# Tuning a minibinder against a Poribacteria oxidoreductase

The target is the Gfo/Idh/MocA-like oxidoreductase N-terminal domain-containing protein from Poribacteria bacterium.

Target sequence, possibly a single domain: MTLKWGVLGAGSVAQRRAMPAINKAKNAELHALLSRNTDRAKQLADEYGAIKAYTTVDALLADDALDAIYISTPVHLHCEQVVAAAERGLHVLCDKPMALTPQE

Starting minibinder: SRHDFVFVVIIEYFYENDDEDAEVVSGFTLTVIIITKDETRTYELFVPAPNGTFTKEEVIALSVELILQLIENFERGDRRVRVGDIELVLN

Backbone model:
Amino acid sequence: MTLKWGVLGAGSVAQRRAMPAINKAKNAELHALLSRNTDRAKQLADEYGAIKAYTTVDALLADDALDAIYISTPVHLHCEQVVAAAERGLHVLCDKPMALTPQE
Amino acid sequence: SRHDFVFVVIIEYFYENDDEDAEVVSGFTLTVIIITKDETRTYELFVPAPNGTFTKEEVIALSVELILQLIENFERGDRRVRVGDIELVLN
């Protein structure tokens, strides 16, 4: 059984850690990623082997092929994005940055 | 929906000198949140680095594999989950 992963955010953490980690993990597949710039999204999808590249969160979360989401966006967006993904039945993995505040 | 339950896993890294830019960490905590229609349960697991350090890439890879094991074991009713050196008992 192979879980299909999306990466929400394509910053340096996603490029250096999350996408390689998903590609290395057993029974996991990098399916989709999000970058706000269309050309950059396509470039990153080709580089890391993602099947889909999206420019909006809604489009990424609407991809019915996804099983799980890794969130690597700025910390102030994490709570909102975790809730949105969980409401769509997606499993979520994220790391807790040191700057995360209680109101998030 | 896709599943009757959702796992939310949050990684917290421990650094030797509060250097959060470091690629390696001295250990990590996984907070596992299990969301069902009836309830939400939270578990914490601390994973020390007994013989060295972890890279953040390794931690993420282990966490990705853990989520699949959680799904499979939760479907069987098995509350014990093990990935590499990580063992978690969900009660």

All structures and binding changes here are computational predictions, not measurements.

## The first strand and the helix

What do the binder mutations Val8Ile, Ile10Thr, Ile33Thr and Ala61Glu do to the starting design?

Result: Predicted affinity rises, and this variant becomes the baseline. On the binder's helix, Glu61 reaches beyond target Ala21 to Lys24 and Ala25. On its first strand, Ile8 still meets target Val82 and Val92, while Thr10 only grazes target Lys96. Binder position 33 makes no steady contact, and no single mutation can be credited.

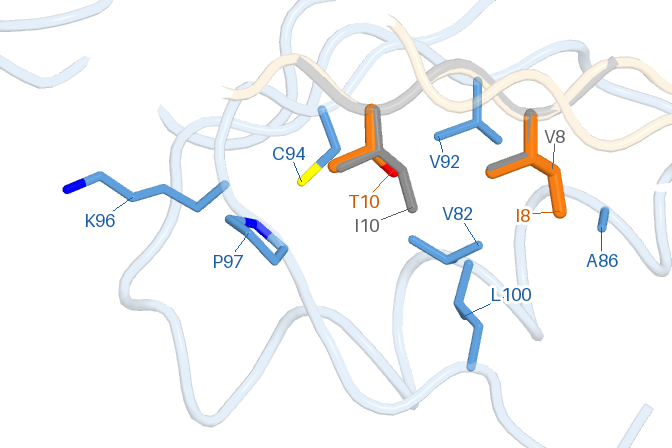
Val8Ile and Ile10Thr, old side chains gray and new ones orange, with target Val82, Val92 and Lys96 in blue. Throughout, dashed lines are the polar contacts of just the one model drawn; the text counts only contacts that most of the models share.

How does the binder fare with Ala22Asp, Glu57Trp and Glu65Met?

Result: It scores about level with the baseline, which stays. Binder Trp57 trades a salt bridge to target Lys24 for wider contact, including Arg17 and Pro20, while binder Met65 loses a hydrogen bond to target Lys26's backbone. Gains and losses may cancel.

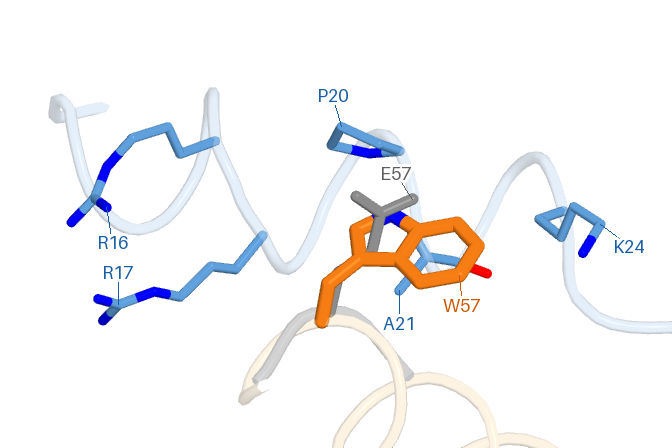
Glu57Trp with target Arg17, Pro20, Ala21 and Lys24.

What follows from Arg2Glu, Glu44Arg and Ile71Val?

Result: The set is predicted to be helpful and joins the baseline. The binder's smaller Val71 keeps target His91 and exchanges Leu3 for Met1. Binder Tyr13 and Glu72 gain hydrogen bonds to target Asp95 and the Met1 backbone, respectively. These may outweigh the contacts lost at binder position 2; position 44 has no steady partner.

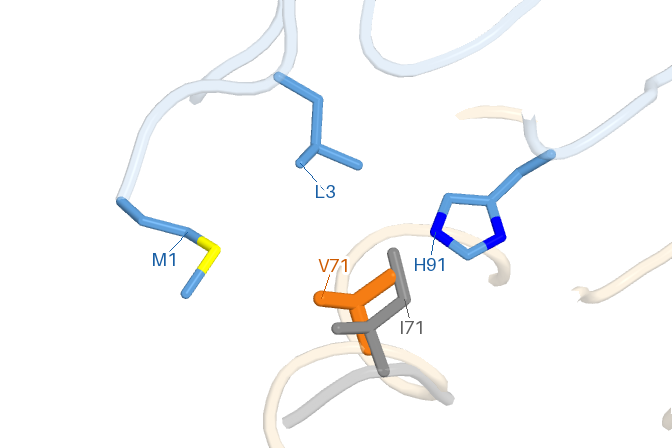
Ile71Val with target Met1, Leu3 and His91.

How do Phe7Met, Glu12Asp, Glu23Gln and Val64Ala affect the complex?

Result: They are predicted to destabilize it. Binder Met7 keeps its backbone hydrogen bonds but no longer rests against target His91. Binder Ala64 reaches target Trp5 but not Ala25, and binder Gln23 loses salt bridges to target Arg16 and Arg17. Thinner nonpolar packing is a plausible cause.

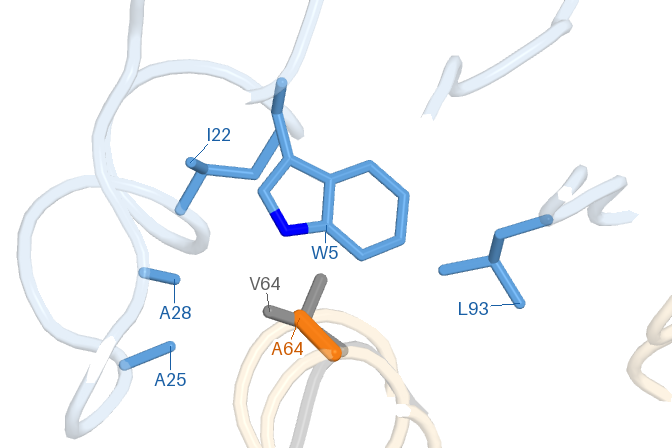
Val64Ala with target Trp5, Ile22 and Ala25.

What happens with Ala22Ser and Glu57Gln?

Result: The pair is predicted to be harmless, and the baseline stays. Binder Gln57 gives up the salt bridge to target Lys24 and lies against Arg17, Pro20 and Ala21, suggesting that the bridge is replaceable. Binder position 22 loses only a faint contact with target Arg17.

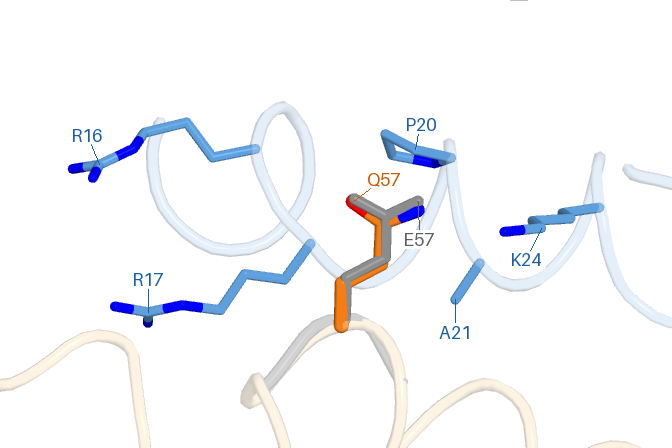
Glu57Gln with target Arg17, Pro20, Ala21 and Lys24.

## The strand pairing and its surroundings

Where do Ile8Phe, Thr10Ile, Tyr13Ile and Pro50Glu leave the binder?

Result: It scores below the baseline. Binder positions 8 and 10 keep their partners, and position 50 has none. Binder Ile13, lacking tyrosine's ring and hydroxyl, loses both packing and a hydrogen bond with target Asp95. That is the clearest loss, though the bulk of binder Phe8 may also matter.

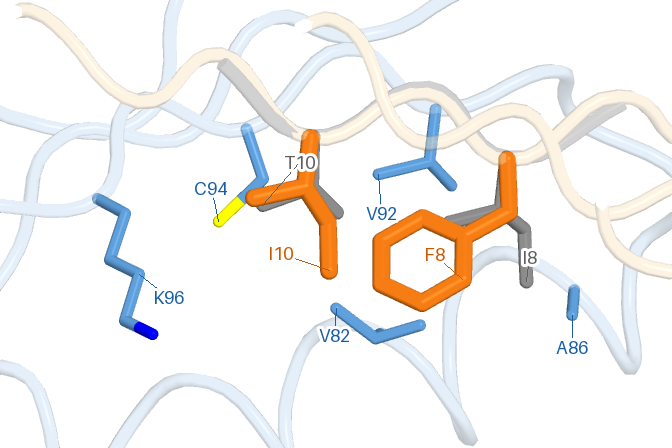
Ile8Phe and Thr10Ile with target Val82, Val92 and Lys96.

What is the effect of Ile8Phe, Val9Ser and Thr10Val?

Result: Predicted affinity falls. Binder Phe8 adds contacts with target Cys94 and Met98, but binder Ser9 loses target Leu93 while keeping the backbone pairing. A small polar side chain probably covers that leucine poorly.

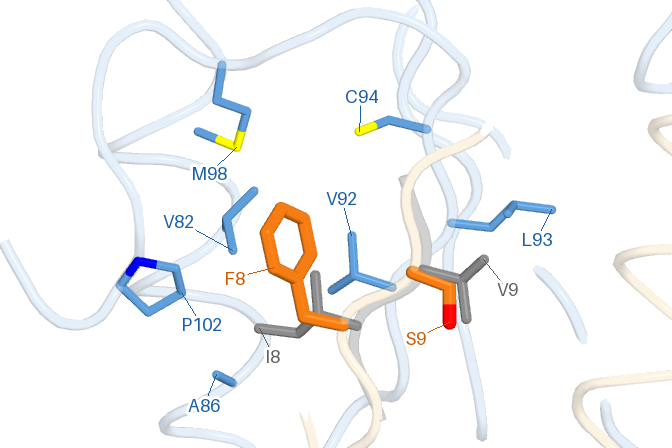
Ile8Phe and Val9Ser with target Val82, Leu93, Cys94 and Met98.

How does a variant with Phe5Arg, Glu12Arg, Glu61Ala and Glu75Lys compare?

Result: Predicted affinity is essentially unchanged, so the baseline stands. Binder Ala61 gives up target Lys24 and Ala25, while binder Arg12 picks up target Pro97. Either the binder's Glu61 contributes little or the other mutations compensate.

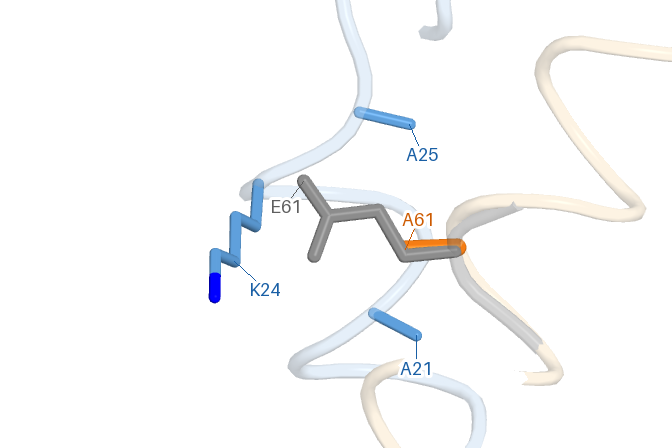
Glu61Ala with target Ala21, Lys24 and Ala25.

What comes of Val9Ile, Glu61Gly and Val71Ile?

Result: The combination is predicted to be harmful. Binder Ile9 keeps valine's contacts, and Ile71 shifts from target Met1 back to Leu3. Binder Gly61 hardly reaches the target, and binder Tyr13 loses target Asp95. Glycine's flexibility may also weaken the helix.

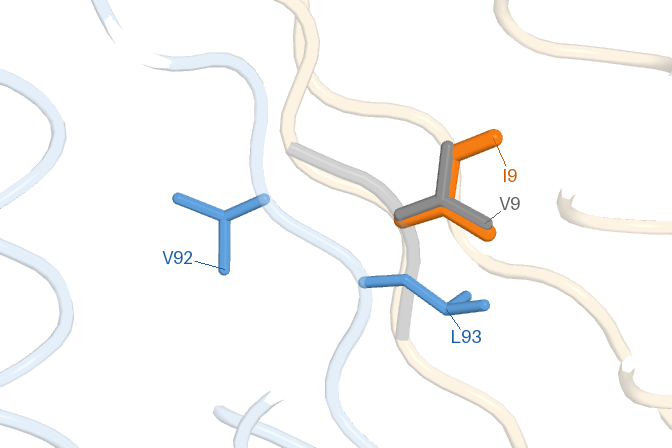
Val9Ile with target Val92 and Leu93.

## The helix end and the charged strand edge

What do Glu23Phe and Leu68Gln do?

Result: Predicted affinity increases, and both enter the baseline. Binder Gln68 keeps target Leu3, adds Ala28 and hydrogen-bonds to the Asn27 backbone, which a leucine side chain cannot do. Binder Phe23 loses the salt bridges to target Arg16 and Arg17, but binder Glu12 gains one with target Lys96. The new polar contacts may explain the gain, though neither mutation is tested alone.

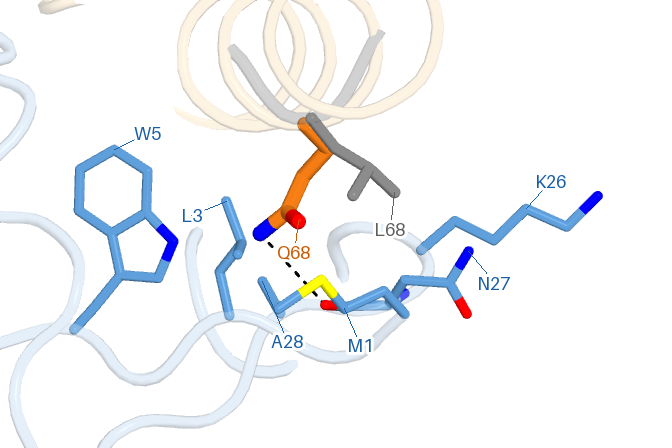
Leu68Gln with target Leu3, Asn27 and Ala28.

How does the binder respond to Glu16Asp and Asp18Pro?

Result: It scores about the same, and the baseline is kept. Binder Pro18 removes a negative charge near target Glu104, while the shorter binder Asp16 only brushes target Leu100. These effects may be minor or offsetting.

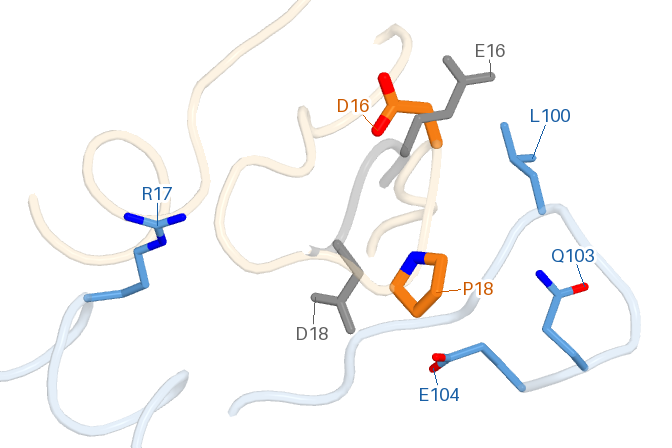
Glu16Asp and Asp18Pro with target Leu100 and Glu104.

What happens with Glu12Lys, Tyr13Arg, Glu61Lys and Val64Glu?

Result: Predicted affinity falls sharply. The binder cannot be placed reliably, so only its former contacts offer clues. Its Lys12 and Lys61 would face like charges at target Lys96 and Lys24, and its Glu64 would press a charge against target Trp5 and Ala25, where valine fitted.

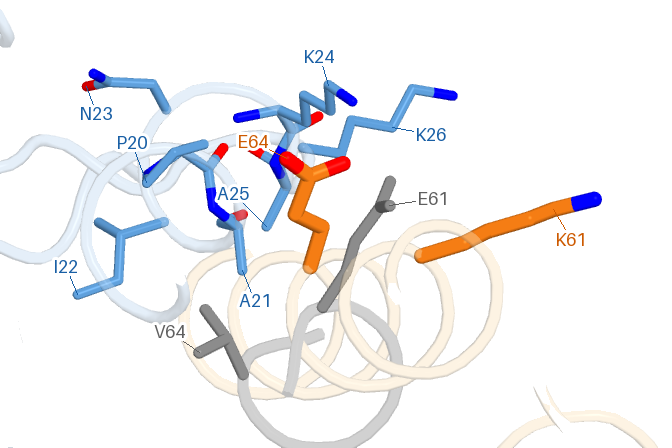
Val64Glu and Glu61Lys, with the variant laid onto the baseline's pose, beside target Ala21, Lys24 and Ala25.

How do Phe7Trp, Glu12Gln, Val71Met and Glu72Met fare?

Result: This variant scores far below the baseline. The binder's neutral Gln12 loses the salt bridge to target Lys96. Binder Trp7 and Met71 keep their partners, both meeting target His91. Their extra bulk might strain the fit there, but the contacts do not fully explain so large a drop.

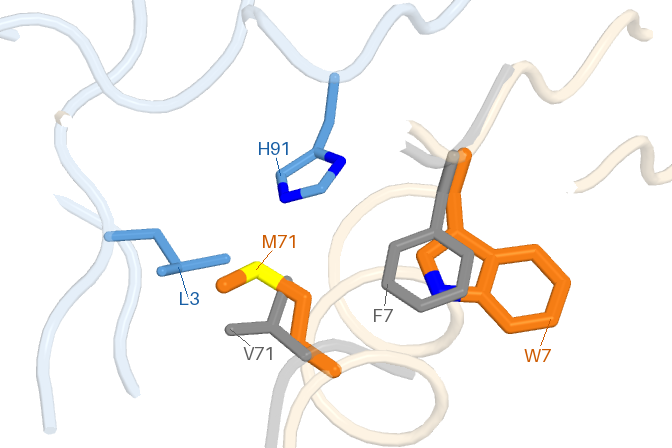
Phe7Trp and Val71Met with target Leu3 and His91.

What about Glu12Met with Val71Phe?

Result: Predicted affinity decreases. Binder Met12 lets go of target Lys96, and binder Phe71 gains target Met1 but leaves His91. The missing charge pair, the larger ring or both could be responsible.

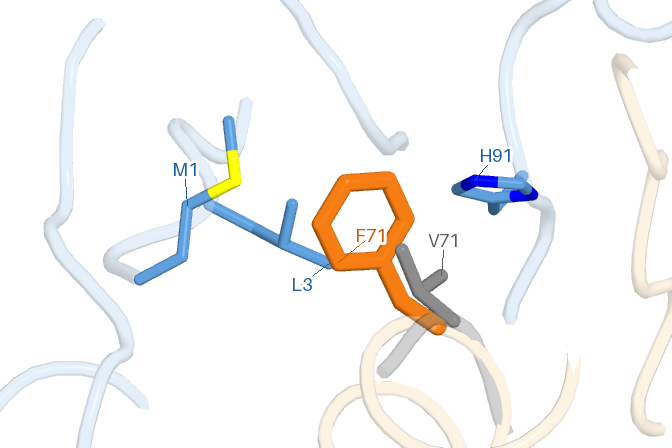
Val71Phe with target Met1, Leu3 and His91.

What is the effect of Tyr13Ile and Gln68Leu?

Result: The pair is predicted to destabilize the complex. Binder Ile13 loses target Asp95, Pro97 and the backbone pairing with Met98. Binder Leu68 regains target Met1 but forfeits the hydrogen bond to Asn27. A new salt bridge from binder Lys56 to target Asp95 apparently cannot compensate.

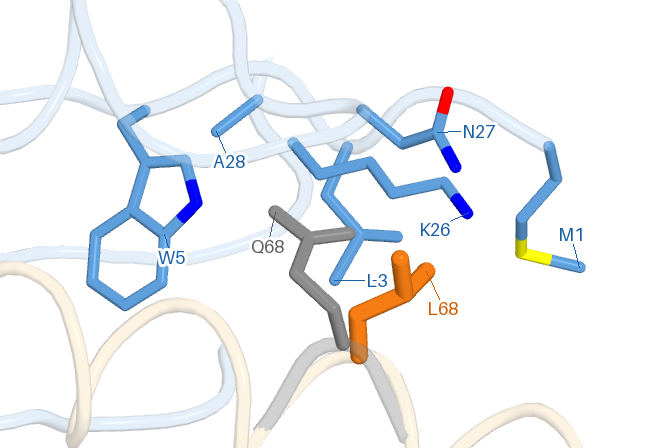
Gln68Leu with target Met1, Leu3 and Asn27.

## Along the strand toward target Leu100

Where do Val9Met, Ile11Trp, Phe14Tyr and Gln68Phe lead?

Result: They are predicted to be very harmful. Binder Met9 loses target Leu93, and binder Trp11 loses backbone hydrogen bonds to target Cys94 and Lys96, suggesting that bulk pries the strands apart. Binder Tyr14 also leaves target Met98 and Leu100, and binder Phe68 lacks the hydrogen bond to target Asn27.

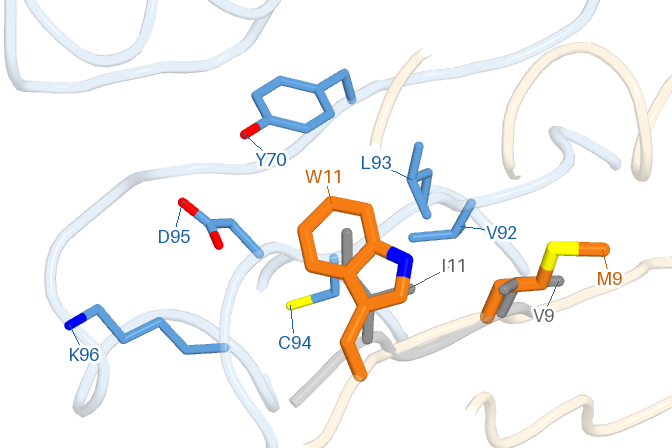
Ile11Trp and Val9Met with target Leu93, Cys94, Asp95 and Lys96.

How does a variant with Phe14His, Glu57Gln and Gln68Leu compare?

Result: It scores below the baseline. The binder's more polar His14 loses the nonpolar target residues Met98 and Leu100, and its Leu68 again lacks the bond to target Asn27. Glu57Gln is tolerated in an earlier variant, so the other mutations are likelier causes.

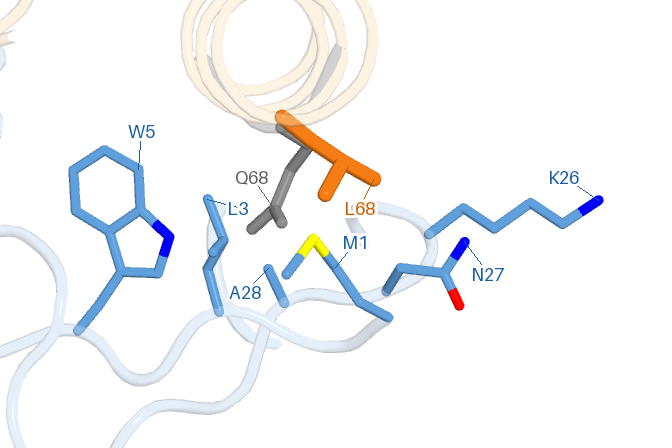
Gln68Leu with target Leu3, Asn27 and Ala28.

What follows from Glu20Arg and Val25Ile?

Result: Predicted affinity holds about steady, and the baseline stays. Binder Arg20 loses a glancing contact with target Arg17, and binder Ile25 no longer meets target Leu100. Both contacts appear dispensable.

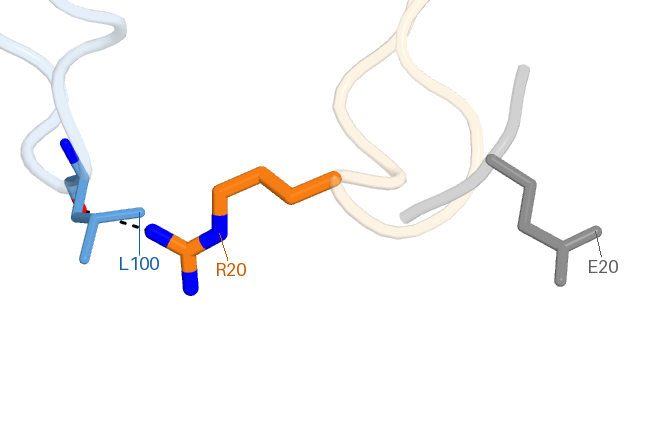
Glu20Arg, with the baseline binder laid onto the variant's pose, and target Leu100.

## The whole interface

The best design scores far above the start and carries Arg2Glu, Val8Ile, Ile10Thr, Glu23Phe, Ile33Thr, Glu44Arg, Ala61Glu, Leu68Gln and Ile71Val.

Final sequence: SEHDFVFIVTIEYFYENDDEDAFVVSGFTLTVTIITKDETRTYRLFVPAPNGTFTKEEVIELSVELIQQLVENFERGDRRVRVGDIELVLN

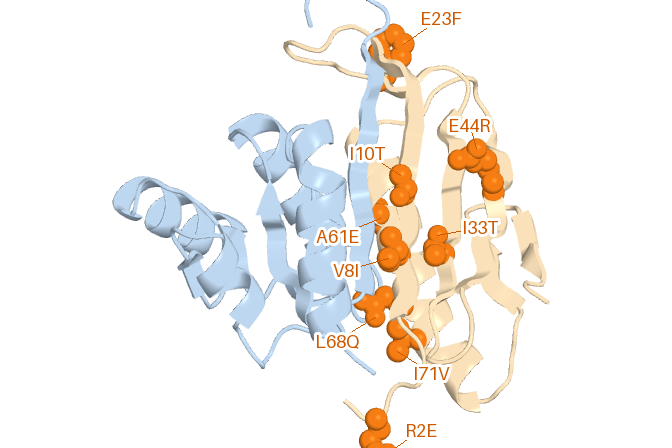
The final complex, target pale blue and binder pale orange, with side chains that differ from the start as orange spheres.

The predictions favor a binder strand, positions 7 to 15, paired with the target backbone from Val92 to Leu100. Because mutations come in groups, individual preferences are inferences. Along this binder strand they point to Phe7, compact branched nonpolar residues at 8, 9 and 11, glutamate at 12 facing target Lys96, tyrosine at 13 beside target Asp95, and phenylalanine at 14 over target Met98 and Leu100.

On the binder's helix, the favored design keeps nonpolar Ile60, Val64 and Ile67 against the target surface around Ala21 and Trp5, with glutamine at 68 to bond to the target backbone and a small valine at 71. Binder positions 16, 18, 20, 22, 25 and 57 tolerate the substitutions tried. The predictions argue against extra bulk at binder positions 7, 8, 9, 11 and 71, serine at 9, glycine at 61, a tiny or charged residue at 64, and lysines facing target Lys24 and Lys96.